# Tuning a nanobody against an Acinetobacter surface-adhesin E family protein

The target is a surface-adhesin E family protein from Acinetobacter.

Target sequence: MNFKNVLILSICGLISTNSFSESNWELIGKNEVGVYYEIKPDSISSINQSYPRATHKAWIKSVVVEDKIQDGLAVGDYNLSLMYFDCENNTLGVKSSTNYVKQKNGTVKNILLTSYLSSMFDVIPGSIGNVVYDRVCN

Starting nanobody, numbered sequentially rather than by an antibody scheme: EVQLVESGGGLVQAGGSLRLFCAASGFTFDLYSLAWLRQAPGKRREWVALINTEGKTYYADSVKDRFTISRDNAKNTVSLQMNSLKPEDTAIYFCARQRGFLFDLWGQGTQVTVSS

Here is the predicted structure of the unmutated complex.
């Protein structure tokens, strides 16, 4: 009848996917070599991790808007990183990170950079990491 | 080939000085921030000093006023002058290239040992 119909299921699926991936990114900074950084505000959440210690996590997106670096990324390519933060000890780390690279044939290749939280590092003053940390922890 | 190669490590008495060097090849050096990190036995790898693309420098509190990072973009080198060395500075020192939130290129490291 109403929700059993394919239309309702299709709409819920589309809305959920599009809203999560596209509509909730907040610009937090840009660097001098043509990369914009965005945070997903509704991904900021508390966690209770002891080893290494972390108190919060958030998704960070970076987008190449000028291709100045020979690093395999071109304009429109992007990275998604799940970052962990220790808001009590002023540290951050990368839990997982993936590049999304457009190929010549029009498909998008996912290049996994890391899937493990190996280390937490002190926040470097004046860096984009400092801006992200302040947004998550302060 | 894309690489970082450290040199200049060694054994030195407390209060002494060392200068570490890092030679970069295979990438556009002046478009990256470079850092020195270190790892002592049984401890996590920690950031020591960073120099950005504009030449601005940053230091961990434990080395501030004793260590100086510098870069020579014409020679594709970054160096670390370490003065007033203490036994707690004993570690493997790594040169690394920063990309976003990651250090995506590392040297093999050079051992610095400070004896009392």
């Amino acid at each position: 009848m109403n929700f059993k119909n394919v239309l309702i299921l299709s709409i819920c699926g589309l809305i959920s996917t599009n809203s999560f991936s596209e509509s909730n990114w907040e610009l937090i900074g840009k660097n001098e070599v043509g990369v914009y950084y965005e945070i997903k505000p509704d991904s900021i959440s508390s966690i209770n991790q002891s080893y290494p210690r972390a108190t919060h996590k958030a998704w960070i997106k970076s987008v190449v808007v000028e291709d100045k670096i020979q690093d395999g990324l071109a304009v429109g390519d992007y990275n998604l990183s799940l970052m962990y933060f220790d808001c009590e000890n002023n540290t951050l780390g990368v839990k997982s990170s993936t590049n999304y690279v457009k190929q010549k044939n029009g498909t998008v290749k996912n290049i996994l950079l890391t899937s493990y939280l190996s280390s937490m590092f002190d926040v470097i003053p004046g860096s984009i990491g400092n801006v992200v940390y302040d947004r998550v922890c302060n | 080939e894309v690489q970082l190669v450290e040199s200049g490590g060694g054994l030195v008495q407390a209060g002494g000085s060392l200068r570490l060097f890092c030679a970069a090849s295979g990438f556009t050096f002046d478009l990256y921030s470079l850092a020195w990190l270190r790892q002592a036995p049984g401890k996590r790898r920690e950031w020591v000093a960073l120099i950005n693309t504009e030449g601005k420098t940053y230091y961990a509190d434990s080395v501030k006023d004793r260590f100086t990072i510098s870069r020579d973009n014409a020679k594709n080198t970054v160096s670390l002058q370490m003065n007033s060395l203490k036994p707690e500075d004993t570690a493997i020192y790594f040169c690394a290239r920063q990309r976003g939130f990651l250090f995506d290129l590392w040297g093999q490291g050079t051992q610095v040992t400070v004896s009392s």

All structures and binding effects here are computed, and none comes from a laboratory measurement.

## 1. D104T

D104, in the nanobody's CDR3 loop, has no stable contact with the target. What happens when it becomes threonine?

Prediction: The modelled interaction gets weaker, and the mutant cannot be placed reliably on the target. Direct contacts do not explain this, though the aspartate may support the loop's shape. The starting design remains the reference, the best design so far.

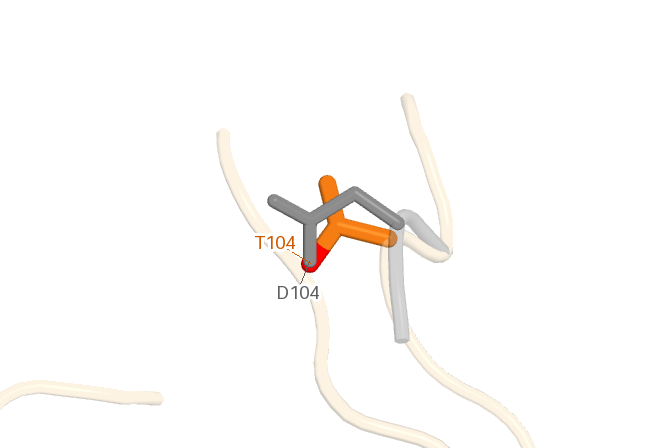
D104T, with the old side chain gray and the new one orange; target residues, blue in close-ups, are too distant to appear here. Dashes in these pictures mark polar contacts in a single prediction; a bond that most other predictions lack is treated as absent in the text.

## 2. Y58K

Y58 in CDR2 rests against target I124, P125 and G126. How does lysine fare in its place?

Prediction: This is a predicted loss, with no dependable binding pose. A flexible, charged chain probably covers this nonpolar loop less well than a flat ring. Y58 stays.

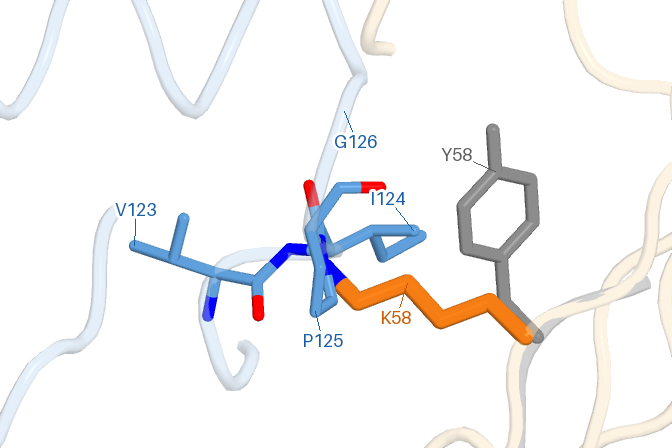
Y58K, overlaid on the reference pose, beside target V123, I124, P125 and G126.

## 3. T53S/G100S

T53 in CDR2 hydrogen-bonds to target E32, while G100 in CDR3 grazes target Y37. What if both become serine?

Prediction: The pair is expected to reduce affinity and is dropped. The mutant's placement is uncertain, and the effect of removing a methyl group at 53 cannot be separated from that of adding a side chain at 100.

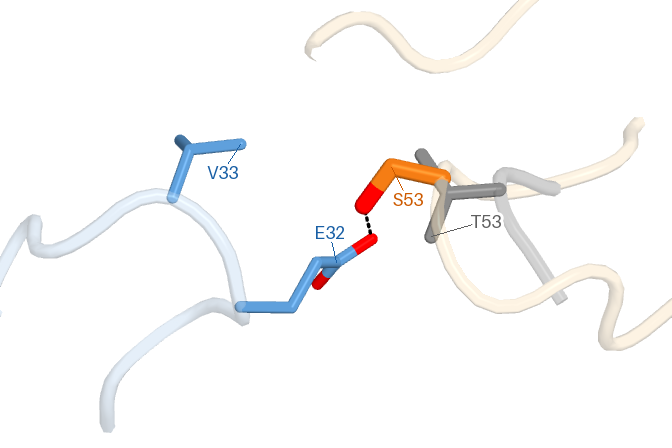
T53S beside target E32 and V33.

## 4. Q98F/R99L

In CDR3, Q98 only brushes target I124, and R99 forms a salt bridge with target D71. What follows from making them phenylalanine and leucine?

Prediction: The result is a predicted gain, and this mutant becomes the reference. The nanobody shifts, with F98 lying against target I124 and S127 and the L99 backbone hydrogen-bonding to target Y37. Binder Y32 gains a hydrogen bond to target D71, and binder G100 a backbone bond to target G129, while binder F101 leaves target I128, G129 and V132. Better nonpolar burial and the new bonds plausibly outweigh the lost salt bridge, although neither mutation can be credited alone.

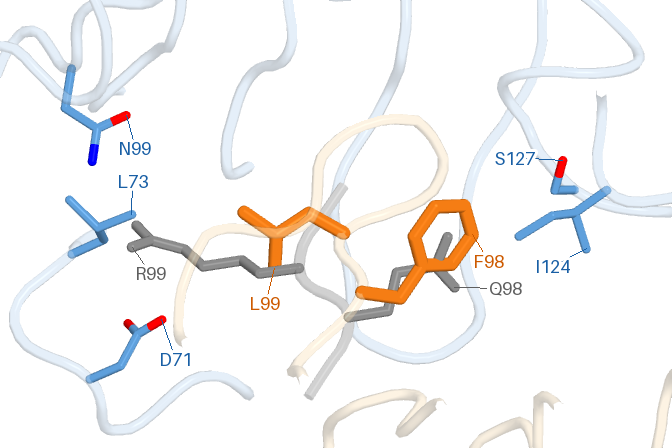
Q98F/R99L with target D71, L73, N99, I124 and S127.

## 5. G100S

Binder G100 now shares a backbone hydrogen bond with target G129. What does serine do here on its own?

Prediction: The modelled interaction gets much weaker, and no convincing pose emerges. In this sequence, the loop may have difficulty accommodating a side chain at 100. The reference is unchanged.

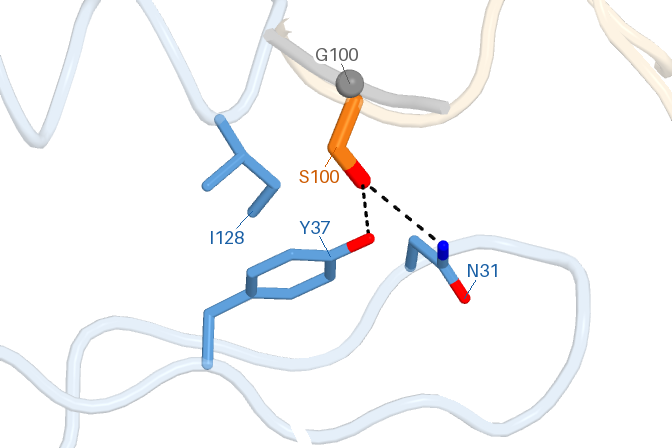
G100S near target N31, Y37 and I128.

## 6. L99W/F103D

The backbone of binder L99 bonds to target Y37, and F103, also in CDR3, leans on target F121. How do tryptophan at 99 and aspartate at 103 compare?

Prediction: They bring a large predicted loss and are discarded. The binding geometry is unresolved. Tryptophan could crowd the interface, aspartate could put an unwelcome charge against the target's aromatic ring, or both.

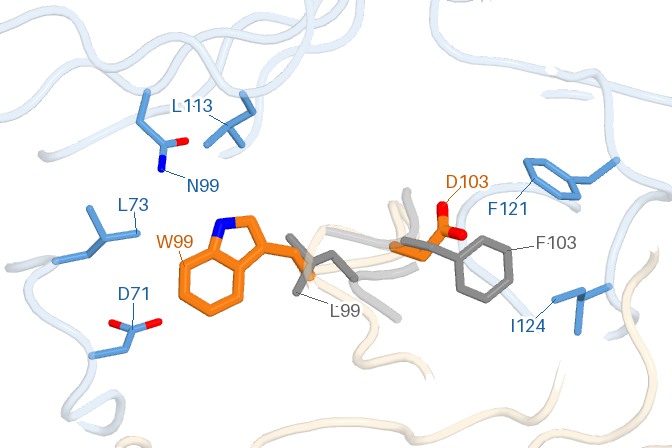
L99W/F103D, overlaid on the reference pose, with target D71, L73, N99, L113, F121 and I124.

## 7. F101V

F101 in CDR3 sits against target Y37, I60, S81, M83 and V94, a largely hydrophobic strand surface. What is the effect of the smaller valine?

Prediction: Valine is expected to reduce affinity, so F101 stays. V101 keeps target Y37 and M83 and picks up I128 and G129, but no longer reaches I60, S81 or V94. It probably fills this broad patch less completely than a ring does.

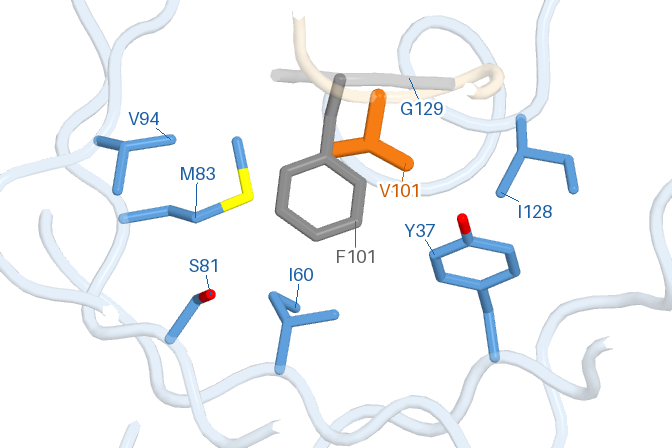
F101V among target Y37, I60, S81, M83, V94, I128 and G129.

## 8. Y32W

Y32 in CDR1 touches target I69 and hydrogen-bonds to target D71. What happens with tryptophan?

Prediction: A predicted loss leaves the reference as it is. W32 makes no lasting target contact, although binder G100 gains a backbone bond to target I128. The bulkier, rigid ring may fit poorly beside this part of the target.

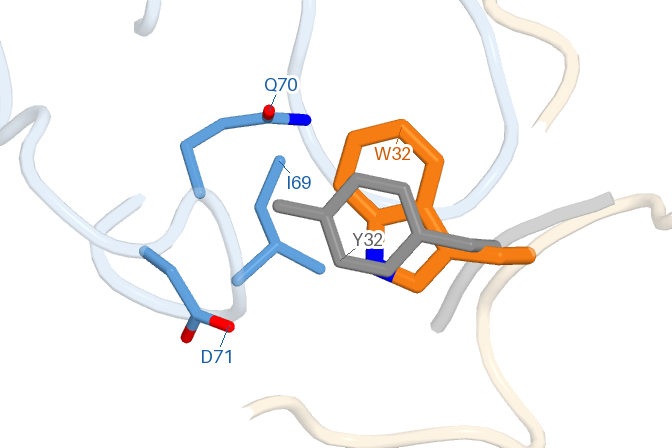
Y32W beside target I69, Q70 and D71.

## 9. Y32F/F98T

Binder Y32 contacts target I69 and D71, while binder F98 covers target I124 and S127. What if the first loses its hydroxyl and the second shrinks to threonine?

Prediction: The pair is expected to reduce affinity sharply and is not kept. With no trustworthy pose to inspect, reduced coverage of target I124 is a plausible cause, but the missing hydroxyl could also contribute.

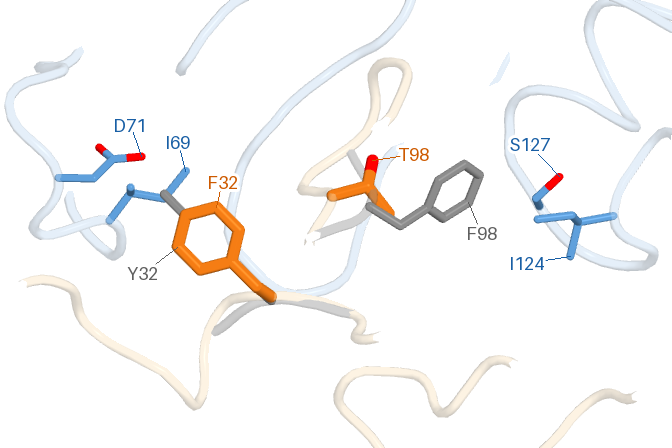
Y32F/F98T, overlaid on the reference pose, with target I69, D71, I124 and S127.

## 10. G100S/L102E

In CDR3, G100 bonds to the backbone of target G129, and L102 rests on target V94. How does serine at 100 fare together with glutamate at 102?

Prediction: The modelled interaction gets much stronger, making this the new reference. The pose shifts. S100 keeps the backbone bond to target G129, hydrogen-bonds to N31 and Y37, adds a backbone-mediated bond with S127 and nestles against Y37 and I128. E102 still touches target V94. The hydrogen bonds from binder Y32 to target D71 and from binder T53 to target E32 disappear.

This mutant differs from mutant 5 only by L102E, so glutamate turns the outcome around when serine is present. Its own contacts do not show why. It may favor a loop arrangement in which the serine hydroxyl finds partners.

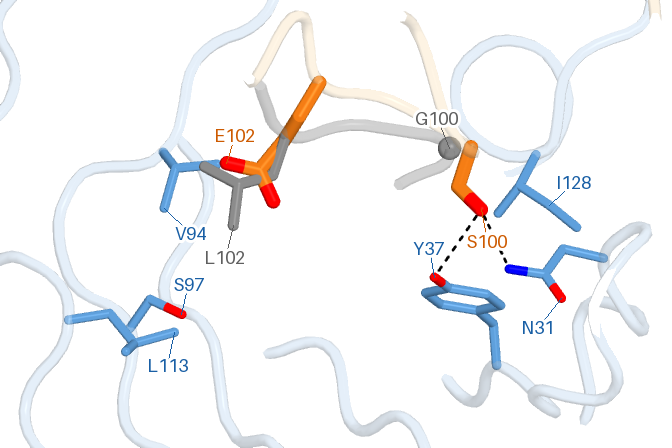
G100S/L102E with target N31, Y37, V94, S97, L113 and I128.

## 11. F98T

Binder F98 still lies against target I124 and S127. What does threonine do here as a single mutation?

Prediction: The predicted loss is large, and F98 is retained. T98 has no persistent target contact, and binder S100 loses its bonds to target N31 and S127, despite some added packing elsewhere. The ring appears both to cover the target loop and to help position its CDR3 neighbors.

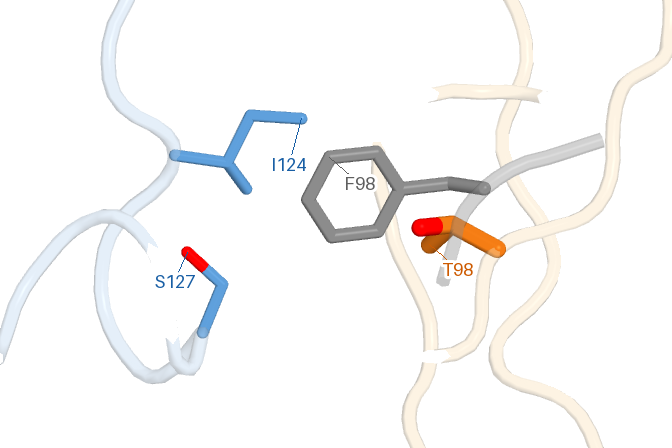
F98T beside target I124 and S127.

## 12. T53S/S100G

Binder T53 rests against target E32, and binder S100 bonds with target N31, Y37, S127 and G129. What comes of serine at 53 and a return to glycine at 100?

Prediction: The modelled interaction weakens, so neither is adopted. S53 only skims target E32. G100 makes backbone bonds to target I128 and G129 but lacks the bonds to N31 and Y37. That fits a useful role for the serine hydroxyl at 100, though T53S may share the cost.

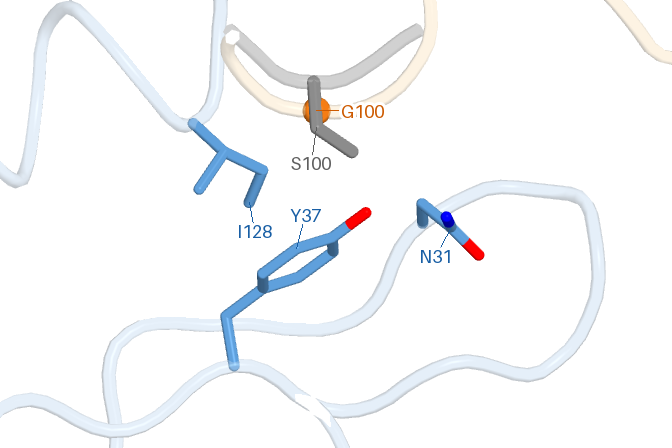
S100G near target N31, Y37 and I128.

## 13. S33N/F101T

S33 in CDR1 lightly touches target E32, while binder F101 sits on target Y37, M83 and V94. How do asparagine at 33 and threonine at 101 perform?

Prediction: Together they give a large predicted loss and are set aside. N33 hydrogen-bonds to target E32. T101 contacts target M83, I128 and G129 but gives up Y37 and V94, and binder S100 loses its bond with target S127. Given the F101V result, removing the ring is the likelier cause, although this pair does not isolate it.

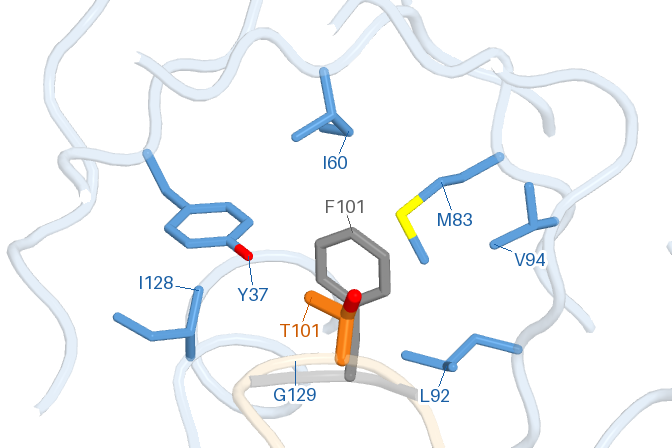
F101T among target Y37, I60, M83, L92, V94, I128 and G129.

## 14. F103L

Binder F103 presses against target F121 and I124. What happens with leucine, which is hydrophobic but not aromatic?

Prediction: Leucine is expected to reduce affinity greatly, and the reference stands. The mutant has no well-defined pose. Hydrophobicity alone seems insufficient here, perhaps because target F121 is better matched by another ring.

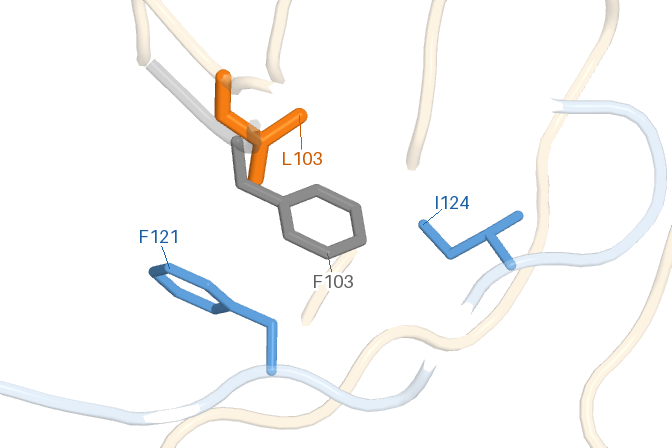
F103L beside target F121 and I124.

## 15. Y58V/S100M

Binder Y58 lies on target P125, and binder S100 is hydrogen-bonded to target N31, Y37, S127 and G129. What if they become valine and methionine?

Prediction: The modelled interaction becomes far weaker, and both are rejected. No reliable placement is found. Methionine lacks the hydroxyl and may be too long for the space, while valine may fall short of the proline. Either could be responsible.

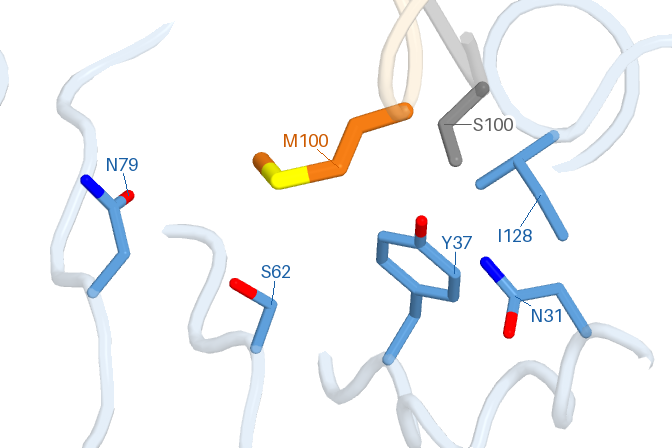
S100M with target N31, Y37, S62, N79 and I128.

## 16. F103Y

Binder F103 contacts target F121 and I124. What does adding a hydroxyl to its ring do?

Prediction: Tyrosine is expected to enhance affinity and joins the reference. Y103 stays against target F121, though no longer against I124, consistent with a preference for an aromatic ring. No new hydrogen bond to the target appears, so the contacts leave its advantage over phenylalanine unexplained.

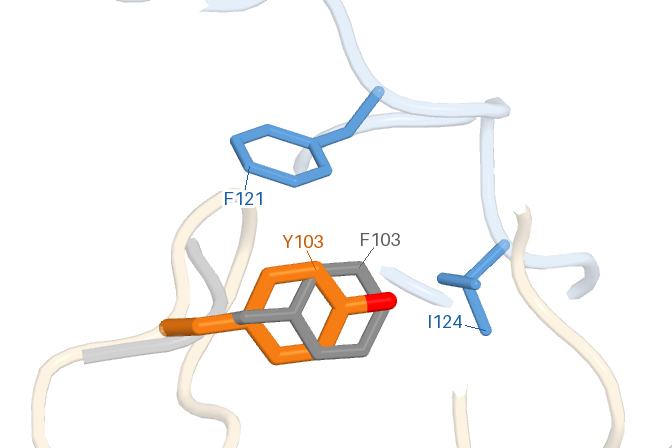
F103Y beside target F121 and I124.

## 17. Y32R

Binder Y32 now rests only on target I69. How does arginine fare there?

Prediction: It yields a predicted gain and is carried forward. R32 hardly reaches target I69 and shows no salt bridge. Elsewhere, binder L99 gains packing against target N31 and E32, and binder F101 against target I128, while binder T53 leaves target E32. The benefit may therefore be indirect, with CDR3 settling closer once the ring at 32 is gone.

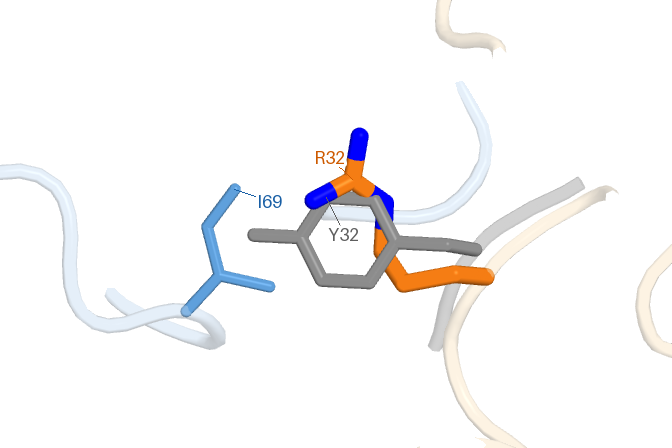
Y32R beside target I69.

## The resulting design

The best design is mutant 17, which carries Y32R/Q98F/R99L/G100S/L102E/F103Y. It shows a large predicted gain over the start, and its interface is modelled with confidence.

Final sequence: EVQLVESGGGLVQAGGSLRLFCAASGFTFDLRSLAWLRQAPGKRREWVALINTEGKTYYADSVKDRFTISRDNAKNTVSLQMNSLKPEDTAIYFCARFLSFEYDLWGQGTQVTVSS

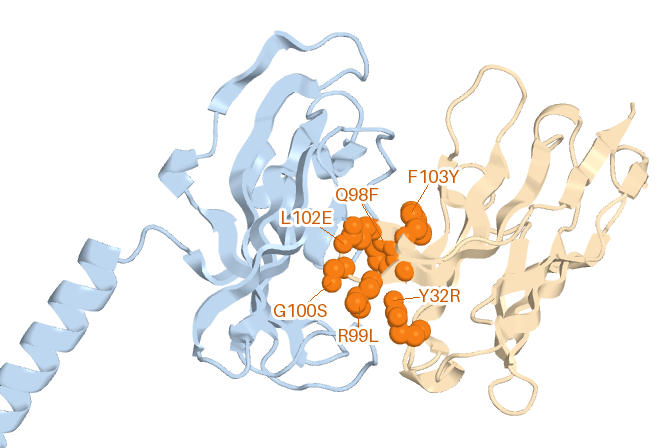
The whole final complex, with the target pale blue, the nanobody pale orange and the side chains that differ from the start as orange spheres.

## What this target wants from a binder

The predictions favor an interface centered on CDR3, with aromatic rings around a small polar residue. Binder F98 covers target I124 and S127, F101 fills the strand surface around target Y37, M83, L92 and V94, and Y103 meets target F121. Among them, S100 hydrogen-bonds to target N31, Y37, S127 and G129, but serine is favored there only alongside binder E102. L99, introduced together with F98, lies against target N31, E32 and V33.

The target loop from F121 to P125 also draws on CDR2 and the framework. Binder L37 and W106 contact target F121, while binder W47, L50 and Y58 together cover target I124 and P125. Binder R44 adds a salt bridge to target D122. Of these supporting positions, only 58 is varied, and tyrosine remains preferred. In CDR1, S33 hydrogen-bonds to target E32, and arginine is favored at 32 despite little direct contact.

The predictions argue against removing the rings at binder positions 58, 98, 101 and 103, placing tryptophan at 32, or swapping D104 for threonine. Bulkier residues at 99 and 100 also look unpromising, though that evidence comes only from paired mutations.